# Exploring a minibinder's interface with a HotDog domain

A cysteine lies on a strand in the binding site of our target, a HotDog ACOT-type domain-containing protein from Bacteroidales. Beside it runs a helix bearing both hydrophobic and charged side chains. A 72-residue minibinder meets this surface mainly through its helix 3, with help from helices 1 and 4. All structures here are computed models, and all binding outcomes are predictions rather than measurements.

Target sequence: MALEKVINYKMIKSEDLNHHGTLFAGRCSEWFVETSFIAAGSRLNPKHIVCLKVHGLEFLHPMRLGNILGFESSIVHVGRTTLTVYTKIHEINSPNIKRLDGFITFCYVDNESKSTPHNLTLEFSTEEEKHLHERAANLMQSRD

Starting binder: SENEAFLKAFAQALREELKKEGKDTPEVREMVEEAENQPNAEEGIASLLAVILNQGVSSEEVMKQAQEYLSQ

The predicted pose of the binder on its target:
């Protein structure tokens, strides 16, 4: 089953800034986690999805007032009971420049919060998708 | 750093919100402590947001309380 990208946009407002005039890390992390969860929840019941680990998070460029951020999230790896979402952030006028990216691994659970198979499969259509899958698999090997 | 200070305030605000909602189990308290002690403050902050998501508490309330702590 092919999984589609989820895209969200956020405009940075003055209340989102730290003292240096850049996007506050708490706000950015909230948007990052939220968008990643939306990608997982687009295919599975959100009440049965729990976050296991945030990993591979890289802050590459600061984000400032007046930036409009695009968040692109996609499921890039599935195990039997897990799924890993990759999310990257770009600024709308420079969409090929990553500002931040990272991975979140979720677990699918039953009504007793026990790991349970989700039955999703992935089909990759680009070399980028295959590369992201390999990166996620490597991060999963180091998961504690 | 500024993110390290926020991480500590955020962890404390989350502990209080978890207690208020009766969700501060030993397992959850350990997850909050691990996130707070992350050497990369940004990953710690995101890990606390993952706990917030898993527990169904309000991220807005927790962040609001954390910001109030820092302004005092």
């Amino acid at each position: 089953m092919a999984l589609e990208k989820v895209i969200n946009y956020k405009m940075i407002k003055s209340e989102d800034l730290n003292h240096h005039g850049t996007l506050f890390a708490g706000r950015c992390s909230e948007w990052f986690v939220e968008t990643s969860f939306i990608a997982a929840g687009s295919r599975l019941n959100p009440k049965h999805i729990v976050c296991l680990k945030v990993h591979g998070l890289e802050f590459l460029h600061p984000m400032r007032l007046g930036n409009i951020l695009g968040f692109e999230s996609s499921i890039v790896h599935v195990g039997r009971t897990t799924l890993t979402v990759y999310t990257k952030i770009h600024e709308i006028n420079s969409p090929n420049i990553k500002r931040l990216d990272g991975f979140i691994t979720f677990c699918y659970v039953d009504n007793e919060s026990k790991s349970t198979p989700h039955n999703l499969t992935l089909e990759f259509s680009t070399e980028e998708e295959k590369h992201l899958h390999e990166r996620a698999a490597n991060l999963m090997q180091s998961r504690d | 750093s500024e993110n390290e200070a926020f991480l500590k305030a955020f962890a404390q605000a989350l502990r209080e919100e978890l207690k208020k909602e009766g969700k501060d189990t030993p397992e959850v308290r350990e997850m909050v402590e691990e996130a707070e002690n992350q050497p990369n403050a940004e990953e710690g902050i995101a890990s606390l947001l993952a706990v917030i998501l898993n527990q169904g508490v309000s991220s807005e309330e927790v962040m609001k309380q954390a910001q109030e702590y820092l302004s005092q």

Each variant changes a binder residue in the current lead, the best design so far, and is compared with that lead.

## 1. A50→W

Q: Is A50→W predicted to reduce affinity for the target?

A: Yes, predicted affinity falls. A50, on helix 3, rests against the target's cysteine, C51. With tryptophan there, the complex cannot be modelled reliably. The likely reason is that a double ring does not fit where a methyl group sat.

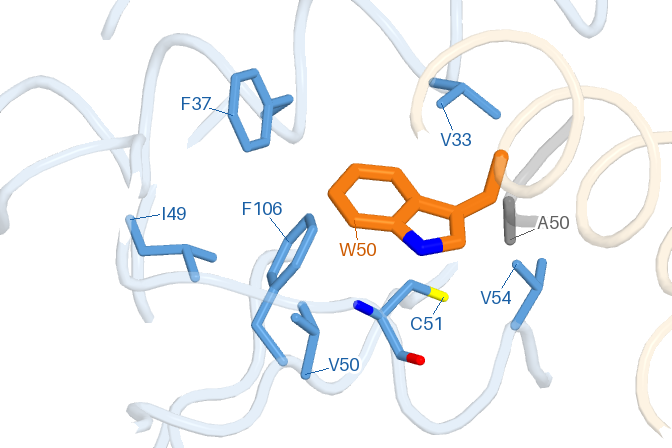
A50→W, with the old side chain in gray, the new one in orange and target residues, including V33, F37 and C51, in blue. The close-ups each come from a single predicted structure, whose polar contacts are dashed; the description keeps to bonds found in a majority of the models.

## 2. A66→G

Q: How does A66→G alter the modelled interaction?

A: It leaves it about the same. Neither residue at this helix 4 position keeps a contact with the target. Elsewhere, binder I45 gains target A25 while binder F6 loses target G26. The starting design remains the current lead.

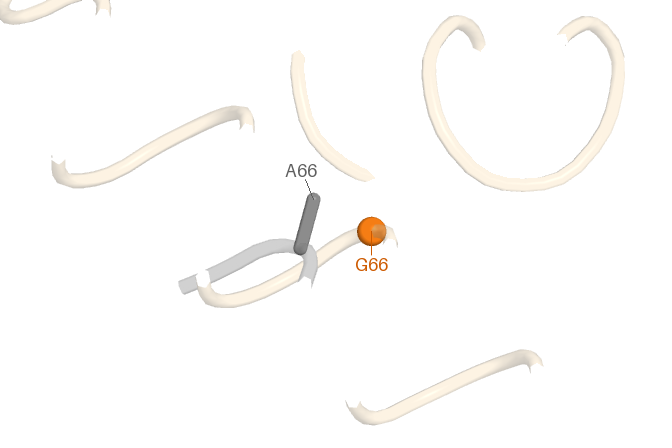
A66→G, with no target residue near enough to draw.

## 3. S47→P

Q: Is S47→P expected to improve recognition of the target?

A: No, predicted recognition worsens. S47 only grazes target V54, yet the proline variant has no dependable placement on the target. Proline lacks the backbone NH needed for helical hydrogen bonding, so it may distort helix 3.

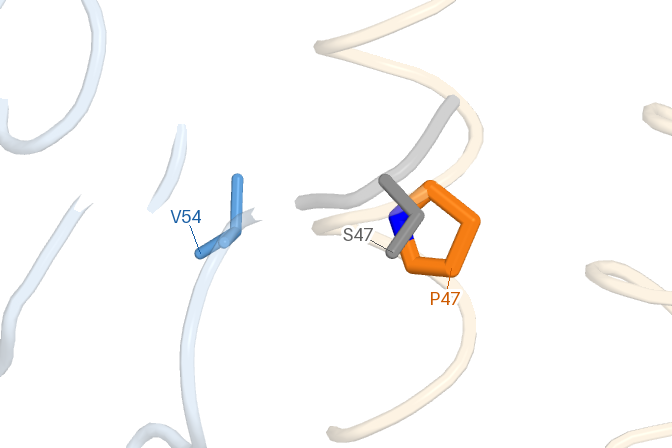
S47→P beside target V54.

## 4. L49→I

Q: Does L49→I lower the computed affinity?

A: No, computed affinity rises greatly, and this variant becomes the current lead. Both residues reach from helix 3 to target S29, E30 and V33. Nearby, binder E43 now meets target H55, and binder I45 meets target A25. Isoleucine branches closer to the backbone than leucine, which may seat the helix more snugly against the same surface.

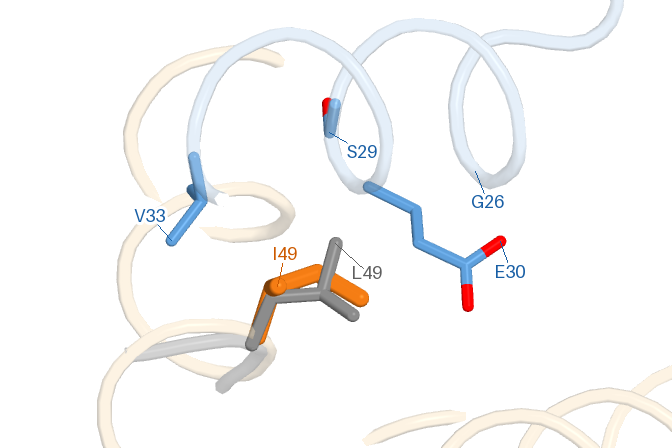
L49→I among target G26, S29, E30 and V33.

## 5. E60→W

Q: What does E60→W do to the predicted interaction?

A: It diminishes it sharply. E60, on helix 4, forms a salt bridge with target R27, though it also lies near the like charge of target E30. Tryptophan gives up the bridge and finds no lasting contact in return. A large aromatic group may be ill suited to this charged patch.

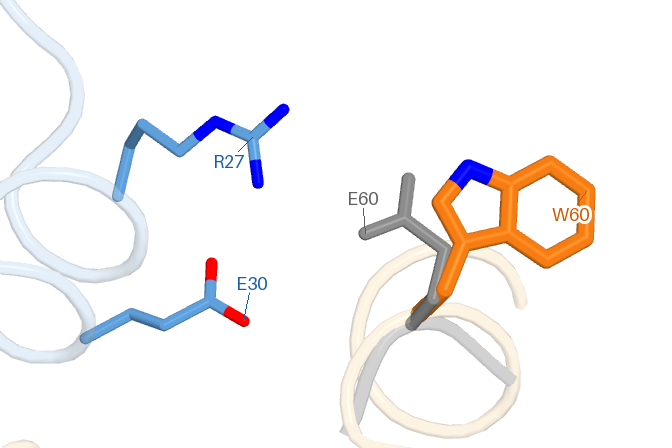
E60→W near target R27 and E30.

## 6. E43→F

Q: Does E43→F confer better recognition in the model?

A: No, predicted recognition is much worse. E43, on helix 3, lies against target H55 and L57 and hydrogen-bonds to the backbone of G56 and L57. Phenylalanine touches target V54, H55 and G56 but cannot form those bonds. Its packing appears to be a poor substitute.

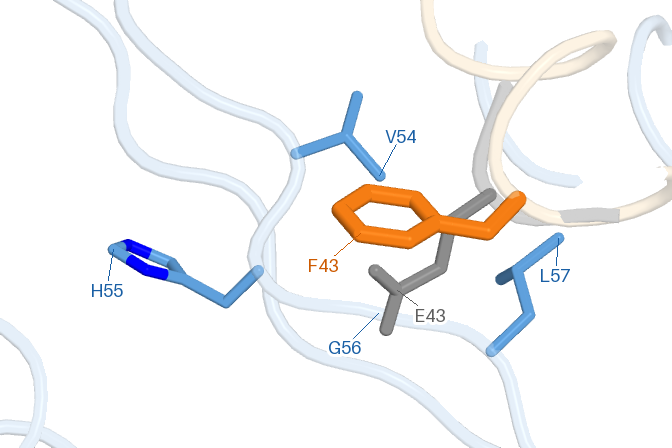
E43→F alongside target V54, H55, G56 and L57.

## 7. S47→H

Q: Is S47→H expected to weaken binding?

A: Yes, predicted affinity drops steeply. Where serine hardly reaches target V54, histidine presses against K53 and V54 and hydrogen-bonds to the V54 backbone. Farther along helix 3, however, binder L53 loses its packing with target F37, as does binder N54 with target C51. The larger residue may lever that end of the helix away.

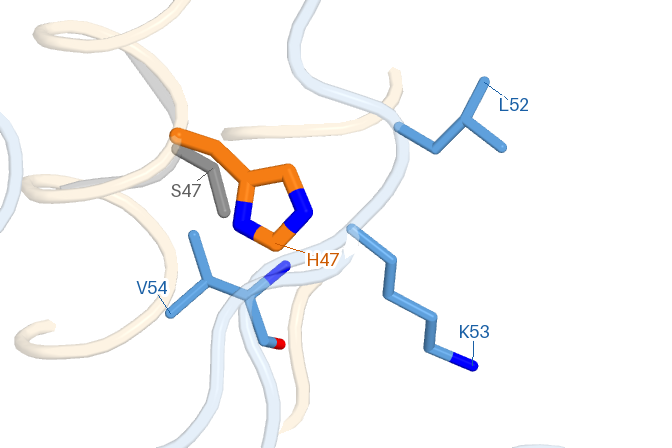
S47→H next to target L52, K53 and V54.

## 8. N54→M

Q: How does N54→M affect the computed interaction?

A: It is essentially unaltered, and the change is not kept. Both helix 3 residues lie against target V50 and C51. Methionine loses the hydrogen bond to the C51 backbone, and binder M63 loses target E30. Hydrophobic contact from the new side chain may offset these losses.

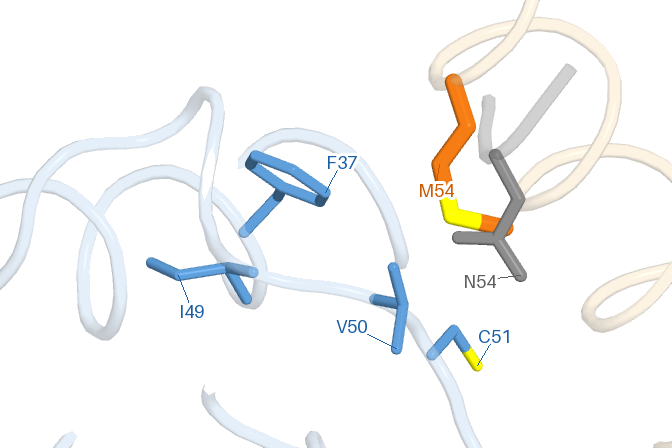
N54→M near target F37, V50 and C51.

## 9. F6→W

Q: Does F6→W improve predicted recognition?

A: No, it worsens it considerably. F6, on helix 1, sits against target F24 and G26, and tryptophan keeps the same partners. The contacts do not explain the loss, though the larger ring may fit less comfortably.

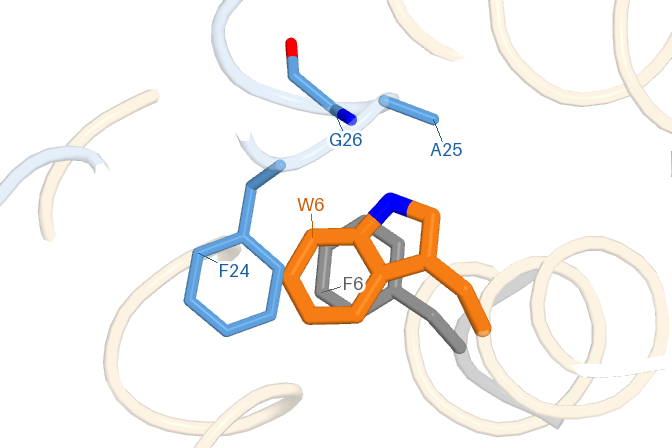
F6→W beside target F24, A25 and G26.

## 10. M63→Y

Q: Does M63→Y reduce the modelled affinity?

A: Yes, modelled affinity falls a long way. M63 extends from helix 4 onto target G26 and E30, whereas the tyrosine variant yields no trustworthy complex. Flexible methionine can probably follow the surface of the target helix in a way a rigid ring cannot.

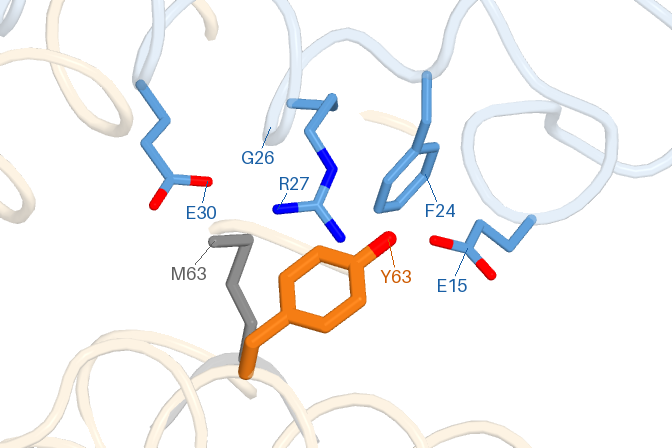
M63→Y among target F24, G26, R27 and E30.

## 11. I45→R

Q: How does the predicted interaction respond to I45→R?

A: It is greatly diminished. I45, on helix 3, makes a nonpolar contact with target A25. With arginine, the binder's position becomes uncertain. Burying a long, charged side chain against this small hydrophobic residue is probably costly.

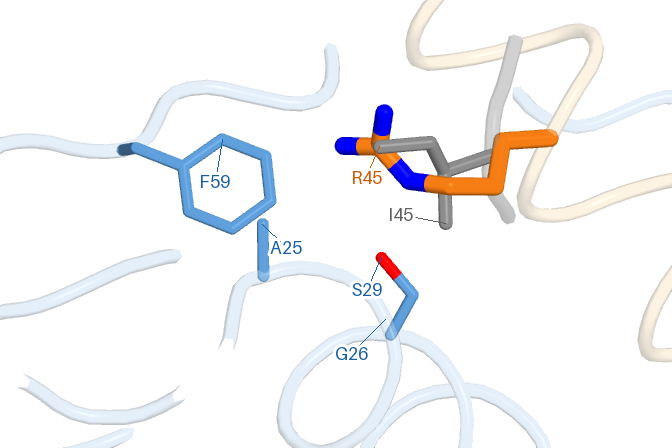
I45→R near target A25, G26, S29 and F59.

## 12. E43→M

Q: Is E43→M predicted to improve recognition?

A: No, predicted recognition declines. Methionine keeps target L57 but loses H55 and the backbone hydrogen bonds, and the salt bridge between binder E60 and target R27 also disappears. Together with E43→F, this suggests that the position benefits from a hydrogen-bond acceptor.

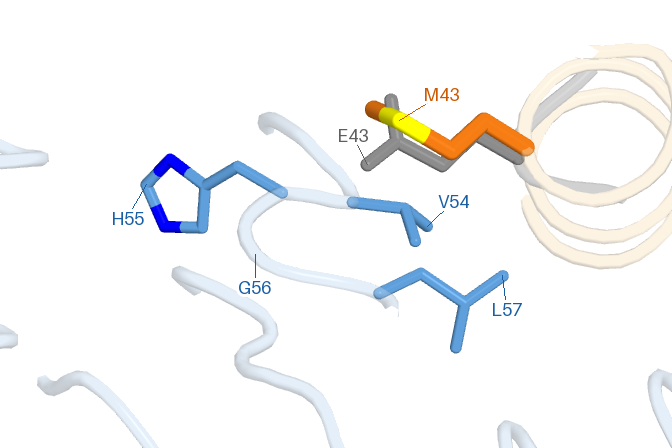
E43→M alongside target V54, H55, G56 and L57.

## 13. E42→M

Q: Does E42→M decrease the predicted affinity?

A: No, predicted affinity increases, and the change joins L49→I in the current lead. Early in helix 3, glutamate lies against target F59. Methionine meets target A25 instead, and binder I45 gains a contact with target S29. An uncharged, flexible side chain plausibly suits these largely nonpolar surroundings better than a carboxylate.

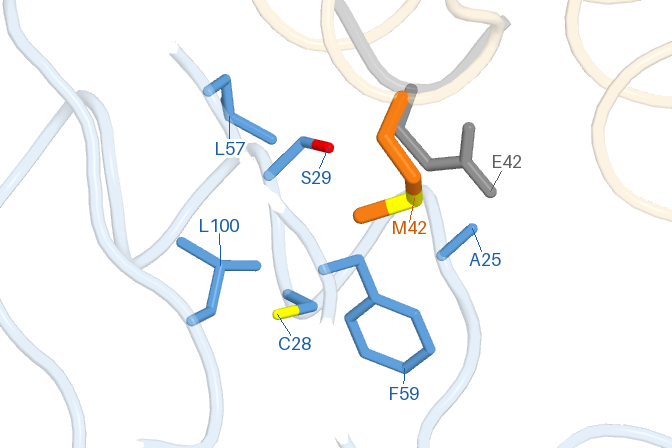
E42→M among target A25, L57, F59 and L100.

## 14. E60→D

Q: What effect does E60→D have on the modelled interaction?

A: Very little, so the current lead stands. The shorter aspartate still pairs with target R27 and still lies near target E30. Binder E2 loses its contacts with target H19, and binder N54 loses target V50, at no evident cost.

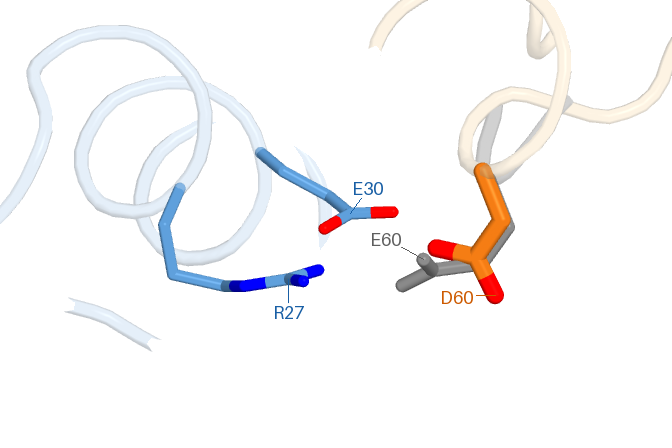
E60→D near target R27 and E30.

## 15. E60→K

Q: Is E60→K expected to confer better recognition?

A: No, predicted recognition is about the same, and E60 stays. Lysine loses the bridge to target R27 and has no steady partner, while binder N54 loses target V50. The bridge thus seems dispensable in this lead. The penalty for E60→W may owe more to tryptophan itself, although that change was made on an earlier lead.

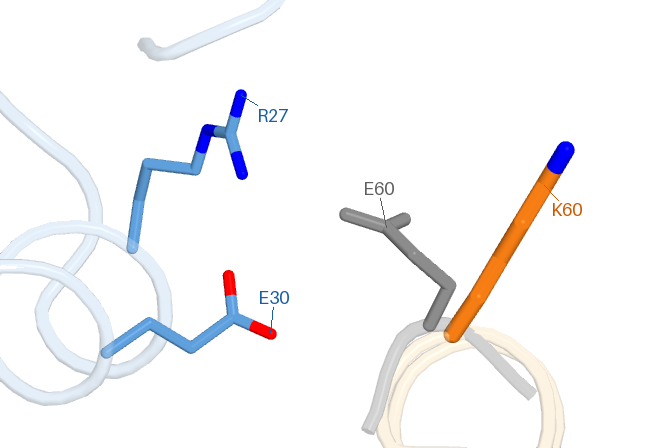
E60→K near target R27 and E30.

## 16. A66→G

Q: With I49 and M42 in the binder, does A66→G reduce computed affinity?

A: No, computed affinity seems steady, and alanine stays. As before, neither residue engages the target. Glycine generally destabilizes helices, but no binding penalty is predicted in either setting.

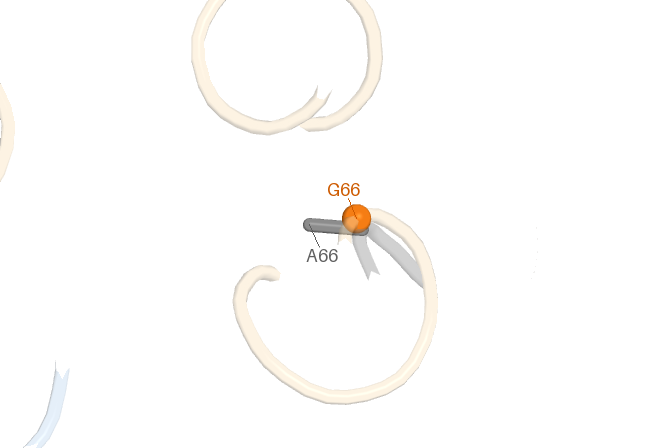
A66→G, with no target residue within drawing range.

## 17. L53→V

Q: How does L53→V alter the predicted interaction?

A: It leaves it much as it was, and leucine is retained. Both side chains reach from helix 3 to target F37. The smaller valine apparently offers enough hydrophobic surface for that ring.

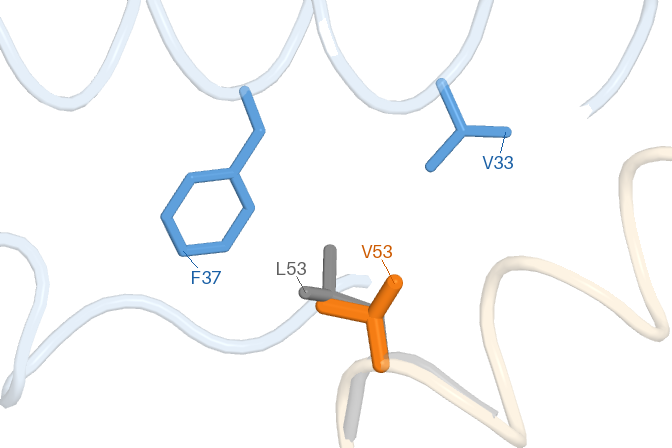
L53→V beside target V33 and F37.

## 18. Q67→M

Q: Does Q67→M improve recognition in the model?

A: No, predicted recognition worsens. Both residues at this helix 4 position lean on target F24, so the contacts leave the result unexplained. Glutamine's polar amide may be more at home here.

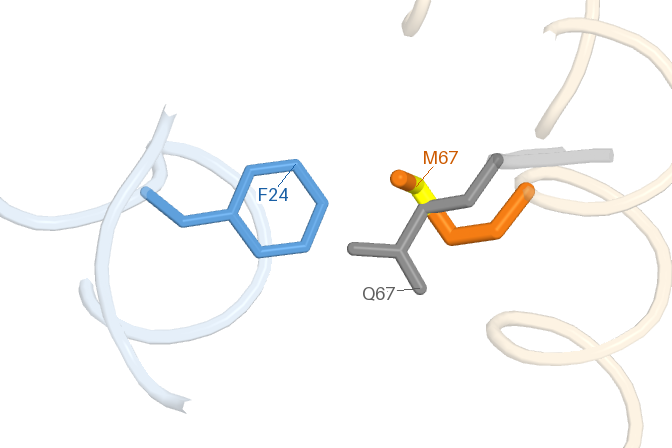
Q67→M next to target F24.

## 19. I49→A

Q: Is I49→A predicted to lower affinity?

A: Yes, predicted affinity decreases. Alanine keeps target S29 but no longer reaches E30 or V33. Binder M42, L53 and M63 gain target L57, V33 and R27 respectively, while binder I45 and N54 lose target S29 and V50. This rearrangement apparently cannot make up for the missing bulk at the middle of helix 3.

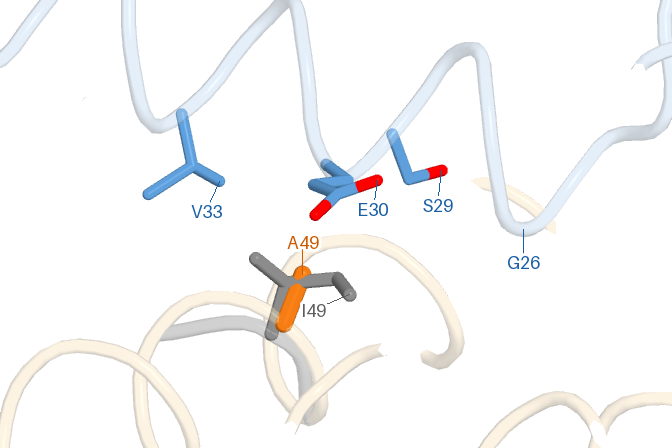
I49→A among target G26, S29, E30 and V33.

## What this target wants from a binder

The best design overall carries L49→I + E42→M. Its interface is modelled with confidence, and it is predicted to bind far better than the starting design.

Final binder: SENEAFLKAFAQALREELKKEGKDTPEVREMVEEAENQPNAMEGIASLIAVILNQGVSSEEVMKQAQEYLSQ

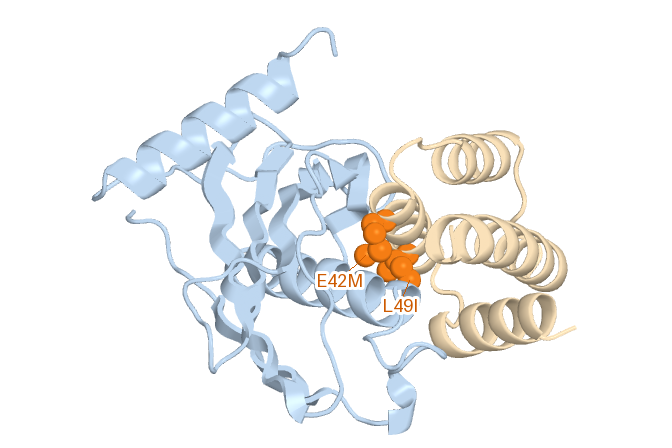
The final complex, with the target in pale blue, the binder in pale orange and the changed side chains, M42 and I49, as orange spheres.

The predictions favor a helix that lays well-fitted hydrophobic side chains along the target's helix. At binder position 49, facing target S29, E30 and V33, isoleucine does better than leucine or alanine. Near target A25, they favor methionine at binder position 42 and isoleucine at 45 over the charged residues tried. Position 43 is different: glutamate, which can hydrogen-bond to the target's backbone, is preferred to either hydrophobic replacement.

Around this core, the models favor keeping binder A50 small against target C51, serine at 47, and F6, M63 and Q67 over the region of target F24 and G26. They allow more freedom at binder positions 53 (leucine or valine), 54 (asparagine or methionine), 60 (either charge) and 66 (alanine or glycine).

They disfavor proline within helix 3 and larger rings at binder positions 6, 43, 47, 50, 60 and 63. On this surface, predicted binding benefits more from matching shape and polarity than from adding bulk.